# Antibody variants against a bacterial DUF1232 domain-containing protein

Target (residues unprefixed): MDSYKEYKEKSKIVEESFWGKLERVGSKITFAKDLKALFSYFRDPSIRWYRKTIIVAALIYFISPIDAIPDMAPLVGYLDDLGVITALLKYLGSEILPYYEK

Starting Fv (heavy chain H: and light chain L:, each numbered sequentially): VH: EVQLVESGGGLVQPGGSLRLSCAASGFTVSNKDMSWVRQAPGKGLEWVATIDSDDDSTYYLDSVKGRFTISRDSSKNTLYLQMNSLRAEDTAVYYCAPGVGSLFDYWGQGTLVTVSS VL: DIQMTQSPSSLSASVGDRVTITCKASQNIYFRLAWYQQKPGKAPKTLIYLASVLWTGVPSRFSGSGSGTDFTLTISSLQPEDFATYFCLQNLIPPSTFGQGTKVEIK

This is the structural model for those sequences.
Amino acid sequence: MDSYKEYKEKSKIVEESFWGKLERVGSKITFAKDLKALFSYFRDPSIRWYRKTIIVAALIYFISPIDAIPDMAPLVGYLDDLGVITALLKYLGSEILPYYEK
Amino acid sequence: EVQLVESGGGLVQPGGSLRLSCAASGFTVSNKDMSWVRQAPGKGLEWVATIDSDDDSTYYLDSVKGRFTISRDSSKNTLYLQMNSLRAEDTAVYYCAPGVGSLFDYWGQGTLVTVSS
Amino acid sequence: DIQMTQSPSSLSASVGDRVTITCKASQNIYFRLAWYQQKPGKAPKTLIYLASVLWTGVPSRFSGSGSGTDFTLTISSLQPEDFATYFCLQNLIPPSTFGQGTKVEIK
């Protein structure tokens, strides 16, 4: 129960903050398309919540530098933790591919 | 099922122009990044151009910048490559390839462009 | 630009052999590497993406490994239909670049 409630709280943060963060860093970040695909996967209601927990954690990590250190966060936040995003894409494998379409 | 049919290739003299078309079915051209990739006879693959699905930004191989223009027509579900000031080194089979993430997931069968006197 | 160097340029192997093809990037591309198979007169076909994830319908005898700059495609038991040229691709940093290809001949 506690993990489901934590998931719902973090999911709300991701839904509210993801596009604002992505717009601030712009299309110049190398993994922008990948982040959009992960967000679309997260938003798909046919995917069970426990499949999404690690995606929510990664998206919270992407969003978090905005809140902690605004002036310094753009440099750190633009330097994606490439290992995290790539590992997550490999974890999902082919499941993520439909979510690259608009 | 996805289908890609390239057309518009042919024989042209150096300095000439051609317009390649890639008619797509099974998906909407404007919803995916779209690229042209070419292969000279007996040679490897070379990326030529991409049009971005989000904002229609275009990117080109340095050797074709200013000569080639990638575009699409959503009403015809078709990708285009306008090739001007053609050179002998542009001789190749040209493939239309939609992108997914960091890869080209489907390829057409290609259309041959020959630039020769 | 990122240069992709494949080795060997060609190889001959018997049905049932284990075949290994390598691809080296001139700079770190993390896991952002794909492998393609191309048979004569045909368009390329996707085998592997993200260095190690099999494309839908690809036989499990194909596998990919590596990260950073050094990558490997392995065919665990070569079949007659695996006669082809194999290419690696990086699509992390424009321009997208392919390796020069490895021709695999069945003998």

Every structure and binding outcome described here is computed rather than measured.

## Contacts across both chains

The H:p.Asp33Trp/H:p.Ser53Val/L:p.Tyr49Thr mutant's engagement with the target likely fades sharply. No reliable pose emerges. In the parent sequence, H:Asp33 forms a salt bridge with Lys33, H:Ser53 hydrogen-bonds to Lys102, and L:Tyr49 lies against Gly93 and Leu97. Losing the charge, hydroxyl or ring could each matter.

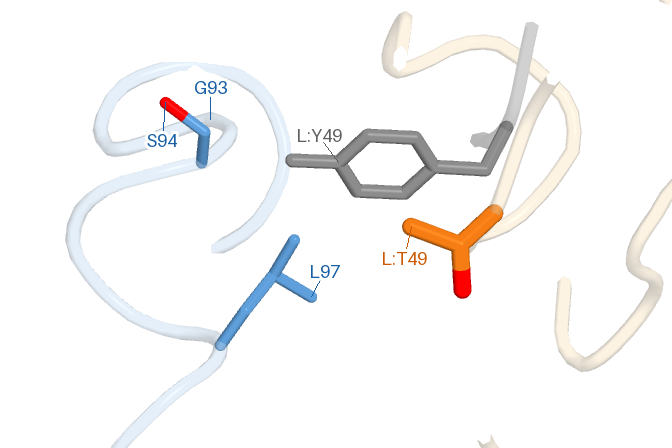
L:p.Tyr49Thr near Gly93, Ser94 and Leu97, with the old side chain gray, the new one orange and target residues blue. In every panel, a dashed line is a polar contact in that particular model; a bond that most other predictions lack is treated as absent in the text.

Carrying H:p.Ser53Thr/H:p.Val100Ile/L:p.Phe31Ile, the binder is essentially unchanged in predicted binding. H:Thr53 keeps the Lys102 bond, and L:Ile31 covers Thr86 and Lys90 as phenylalanine does. H:Ile100 loses valine's packing on Leu97 and Tyr100, and hydrogen bonds from H:Asn31 and L:Ser52 lapse, at little apparent cost. The parent sequence stays.

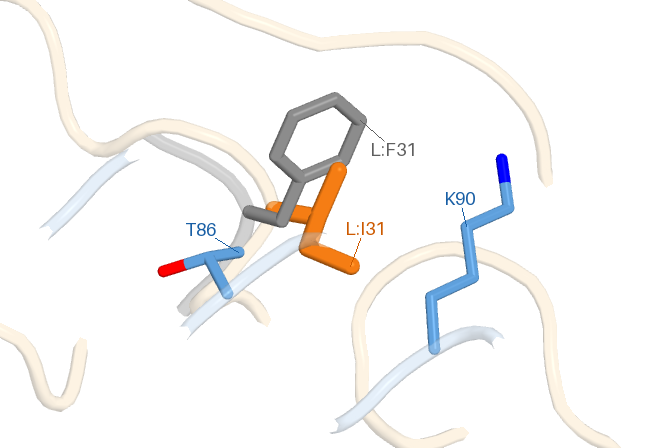
L:p.Phe31Ile beside Thr86 and Lys90.

H:p.Asp54Pro/L:p.Tyr30Pro/L:p.Leu50His versus the parent sequence gives the parent a large predicted advantage. The mutant cannot be placed confidently. Its swaps remove an acid paired with Lys33 and Lys36, a ring on Leu82 and a nonpolar contact with Leu89, respectively. The prolines may also distort their loops.

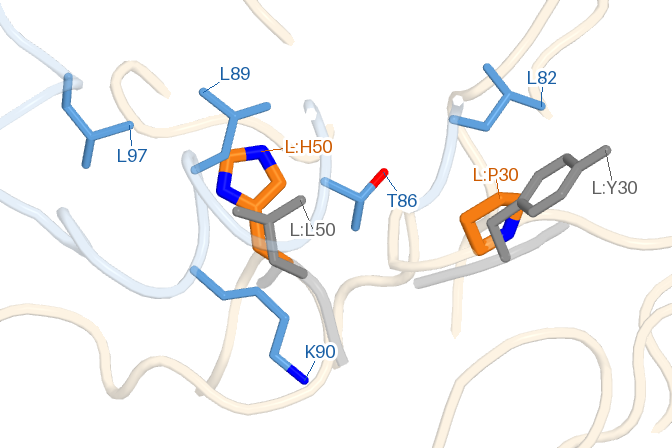
L:p.Tyr30Pro/L:p.Leu50His laid onto the parent's pose near Leu82, Thr86 and Leu89.

## The third loops and their neighbors

The H:p.Lys32Ile/H:p.Ser102Ile/L:p.Phe31Gly mutant's engagement likely intensifies, and it becomes the parent sequence. H:Ile102, in the third heavy loop, packs against Tyr100, where serine makes no lasting contact. H:Ile32 gives up the Glu101 salt bridge, and L:Gly31 the packing on Thr86 and Lys90. Nearby, L:Tyr30 and L:Arg32 gain hydrogen bonds to Thr86, while L:Leu92 leaves Thr30 and Phe31. Nonpolar burial may outweigh the losses, though no swap is tested alone.

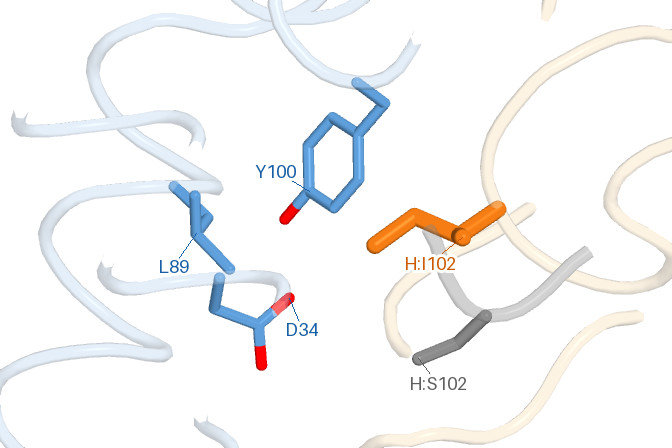
H:p.Ser102Ile with Asp34, Leu89 and Tyr100.

With H:p.Leu103Asn/L:p.Tyr49Phe/L:p.Leu50Asp, predicted binding is severely impaired relative to the parent sequence. No dependable pose results. H:Leu103 only grazes Leu97 and Tyr100 in the parent, whereas L:Tyr49 bonds to the Ser94 backbone and L:Leu50 rests on Leu89 and Lys90. Putting a charge against Leu89 is one plausible cost.

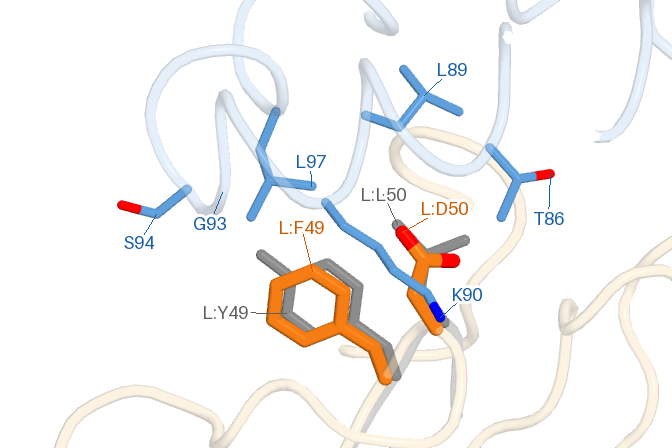
L:p.Tyr49Phe/L:p.Leu50Asp laid onto the parent's pose near Leu89, Lys90, Ser94 and Leu97.

For L:p.Arg32Lys/L:p.Leu92Tyr/L:p.Pro94Ile versus the parent sequence, a large predicted advantage goes to the mutant, which is carried forward. L:Lys32 keeps the Asp34 salt bridge and trades a Thr86 hydrogen bond for packing on Phe31. L:Tyr92 extends leucine's Leu82 contact to Ile29 and Phe31, and makes backbone hydrogen bonding with Thr30. Unlike proline, L:Ile94 has an amide hydrogen to donate, and it pairs backbone to backbone with Lys28, which H:Tyr59 now also touches. Together, these swaps appear to anchor the third light loop along the target's Lys28–Phe31 stretch.

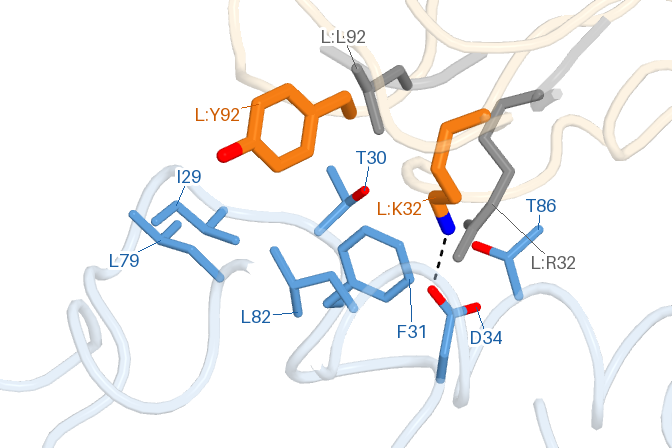
L:p.Arg32Lys/L:p.Leu92Tyr among Ile29, Thr30, Phe31, Asp34 and Leu82.

The H:p.Ser30Gln/H:p.Val100Thr/L:p.Tyr49Trp mutant's engagement likely remains steady, and the parent sequence is retained. Both heavy-chain positions merely brush the target before and after. L:Trp49 keeps the Leu97 contact and replaces a hydrogen bond to Gly93 with packing, suggesting that this bond is dispensable.

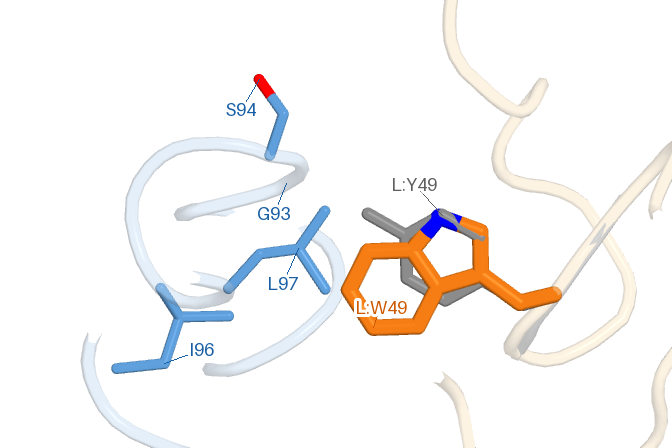
L:p.Tyr49Trp against Gly93 and Leu97.

Bearing H:p.Gly101Phe/H:p.Ile102Pro/L:p.Ile93Leu, the binder is predicted to be greatly impaired relative to the parent sequence. Its placement is uncertain. H:Gly101 lies near Thr30 and may lack room for a ring, while proline displaces the isoleucine covering Leu97 and Tyr100. L:Ile93 only skims Lys28 and Ile29.

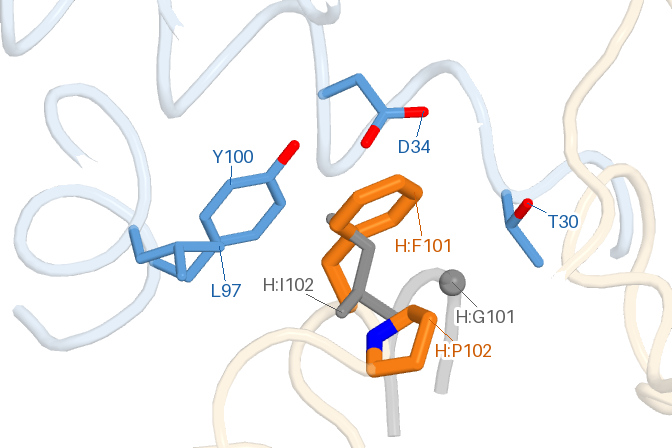
H:p.Gly101Phe/H:p.Ile102Pro laid onto the parent's pose near Thr30, Asp34, Leu97 and Tyr100.

## Charged and aromatic contacts

H:p.Asp54Ile/L:p.Tyr30Lys/L:p.Tyr49His versus the parent sequence strongly favors the parent in predicted binding. No credible pose is found. Isoleucine cannot pair with Lys33 and Lys36, and lysine brings charge where L:Tyr30 nestles among Phe31, Leu79 and Leu82. Histidine offers Leu97 a smaller, more polar ring.

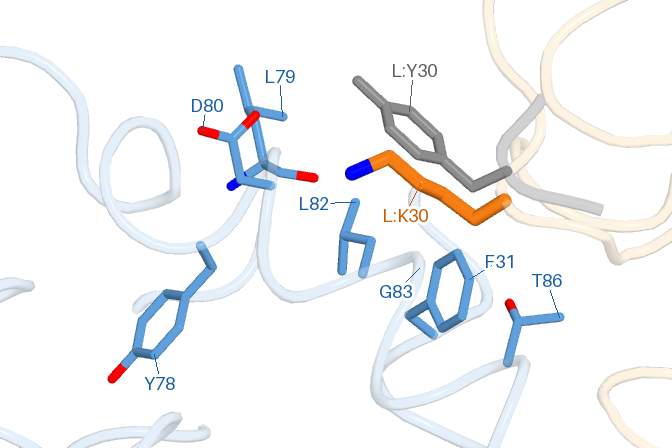
L:p.Tyr30Lys laid onto the parent's pose near Phe31, Leu79 and Leu82.

The H:p.Asp33Ser/L:p.Ser52Asn/L:p.Tyr92Met mutant's engagement likely fades relative to the parent sequence. H:Ser33 forfeits the Lys33 salt bridge. L:Met92 still reaches Thr30 and Phe31 but loses Ile29 and Leu82. New contacts, L:Asn52 with Lys90 and H:Ser53 with Lys33, apparently fail to compensate.

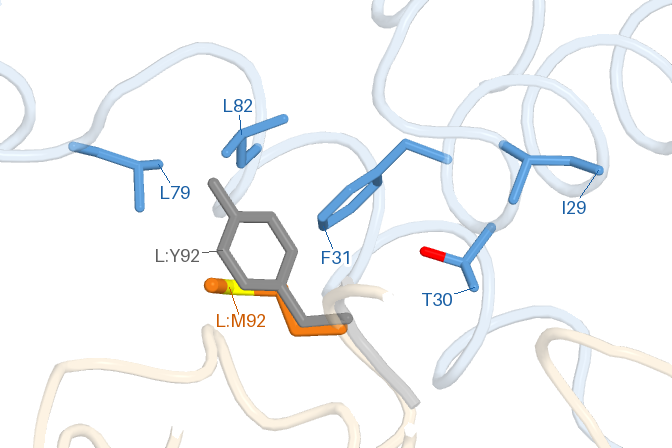
L:p.Tyr92Met near Ile29, Thr30, Phe31 and Leu82.

Carrying H:p.Gly101Asp/H:p.Phe104Val/L:p.Gly31Arg, the binder is heavily impaired in modelled binding relative to the parent sequence. The pose is unresolved. Valine shrinks a side chain that packs on Leu97 and Tyr100. Charged groups replace glycines near Thr30 and Thr86, where they may crowd the interface.

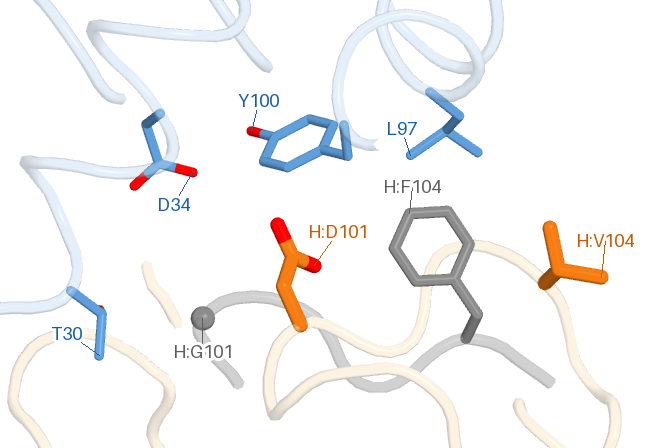
H:p.Phe104Val/H:p.Gly101Asp laid onto the parent's pose near Thr30, Asp34, Leu97 and Tyr100.

## The rim and the light-chain loops

For H:p.Phe27Gly/L:p.Val53Tyr/L:p.Ile94Pro versus the parent sequence, the predicted advantage lies firmly with the parent. The mutant has no trustworthy pose. Restoring proline probably breaks the backbone pairing with Lys28, and tyrosine adds bulk where L:Val53 meets Lys90. H:Phe27 scarcely reaches Glu101 but may support its own loop.

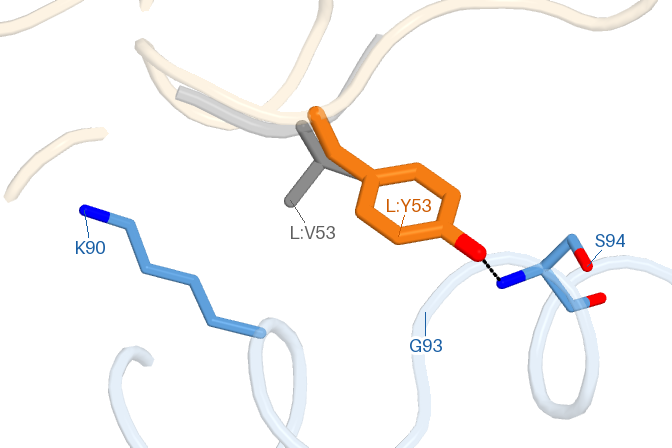
L:p.Val53Tyr beside Lys90, Gly93 and Ser94.

The H:p.Ile102Ser/L:p.Tyr92Leu/L:p.Pro95His mutant's engagement likely weakens relative to the parent sequence. H:Ser102 abandons Leu97 and Tyr100, although H:Leu103 now packs on the latter. L:Leu92 retains the Thr30 bonding and Phe31 contact but misses Ile29 and Leu82. Neither residue at L:95 holds the target steadily. Reduced nonpolar coverage is the probable cause.

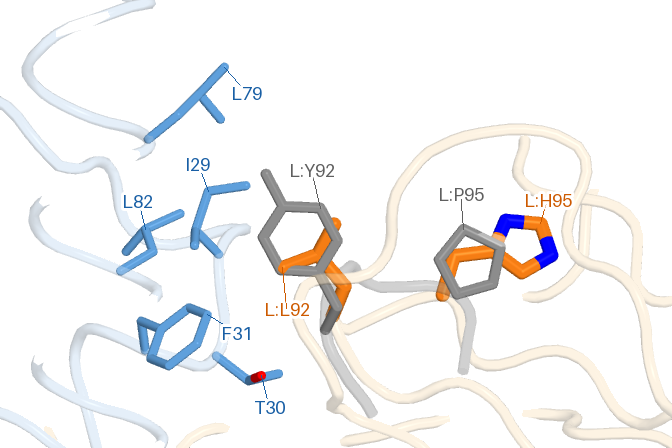
L:p.Tyr92Leu/L:p.Pro95His with Ile29, Thr30, Phe31 and Leu82.

With H:p.Val100Leu/L:p.Tyr49Trp/L:p.Ile94Val, predicted binding is about level with the parent sequence, which is kept. H:Leu100 turns a glancing Lys33 contact into packing, and L:Trp49 again covers Gly93 and Leu97. L:Val94 preserves the Lys28 packing and backbone bond, although H:Tyr59 loses touch with that lysine.

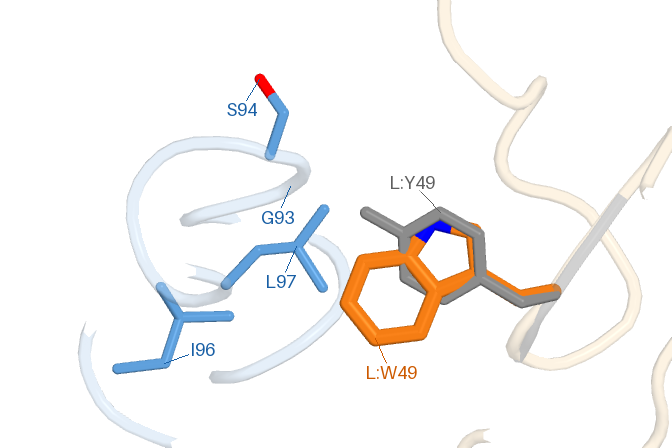
L:p.Tyr49Trp near Gly93, Ser94 and Leu97.

H:p.Asn31Tyr/L:p.Tyr30Val/L:p.Ile93Phe versus the parent sequence yields a wide predicted advantage for the parent. No convincing pose appears. Valine is probably too short to span Phe31, Leu79 and Leu82 as L:Tyr30 does. The other swaps add rings where H:Asn31 meets Lys102 and L:Ile93 skirts Lys28 and Ile29, so the cause remains ambiguous.

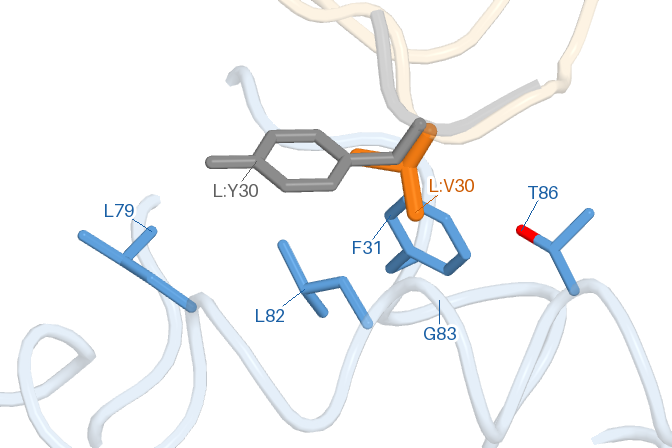
L:p.Tyr30Val laid onto the parent's pose near Phe31, Leu79 and Leu82.

## The resulting interface

The best design carries H:p.Lys32Ile/H:p.Ser102Ile/L:p.Phe31Gly/L:p.Arg32Lys/L:p.Leu92Tyr/L:p.Pro94Ile. It is predicted to bind far better than the starting Fv, with moderate confidence in the interface.

Final sequence: VH: EVQLVESGGGLVQPGGSLRLSCAASGFTVSNIDMSWVRQAPGKGLEWVATIDSDDDSTYYLDSVKGRFTISRDSSKNTLYLQMNSLRAEDTAVYYCAPGVGILFDYWGQGTLVTVSS VL: DIQMTQSPSSLSASVGDRVTITCKASQNIYGKLAWYQQKPGKAPKTLIYLASVLWTGVPSRFSGSGSGTDFTLTISSLQPEDFATYFCLQNYIIPSTFGQGTKVEIK

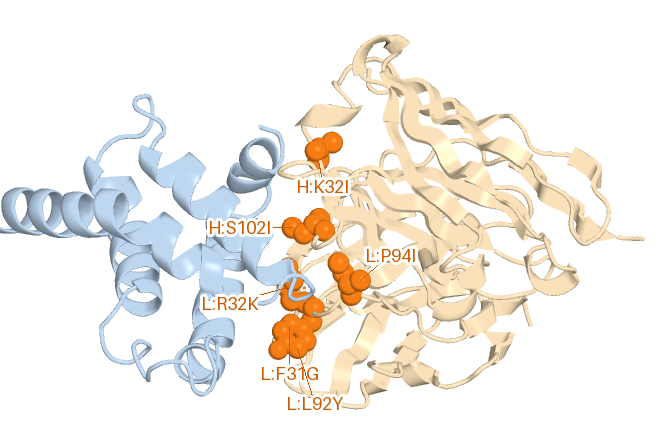
The final complex, with the target pale blue, the binder pale orange and side chains differing from the start as orange spheres.

Because swaps always come in groups, preferences at single positions are inferred. The predictions favor tyrosines at L:30 and L:92 over the target's Ile29, Phe31, Leu79 and Leu82, and isoleucine or valine at L:94, whose backbone pairs with Lys28. Around Leu97 and Tyr100, they favor nonpolar H:Ile102, H:Phe104 and L:Trp55, with tyrosine or tryptophan at L:49. L:Leu50 and L:Val53 cover the Leu89–Lys90 patch.

Charge complementarity completes the modelled interface: aspartates at H:33, H:52 and H:54 meet Lys33, with H:Asp54 also reaching Lys36, and a basic residue at L:32 meets Asp34. H:100 tolerates valine, isoleucine, leucine or threonine. The predictions disfavor mutants that remove those acids, shrink or charge the nonpolar contacts, enlarge H:Gly101, or put proline at contacting loop positions.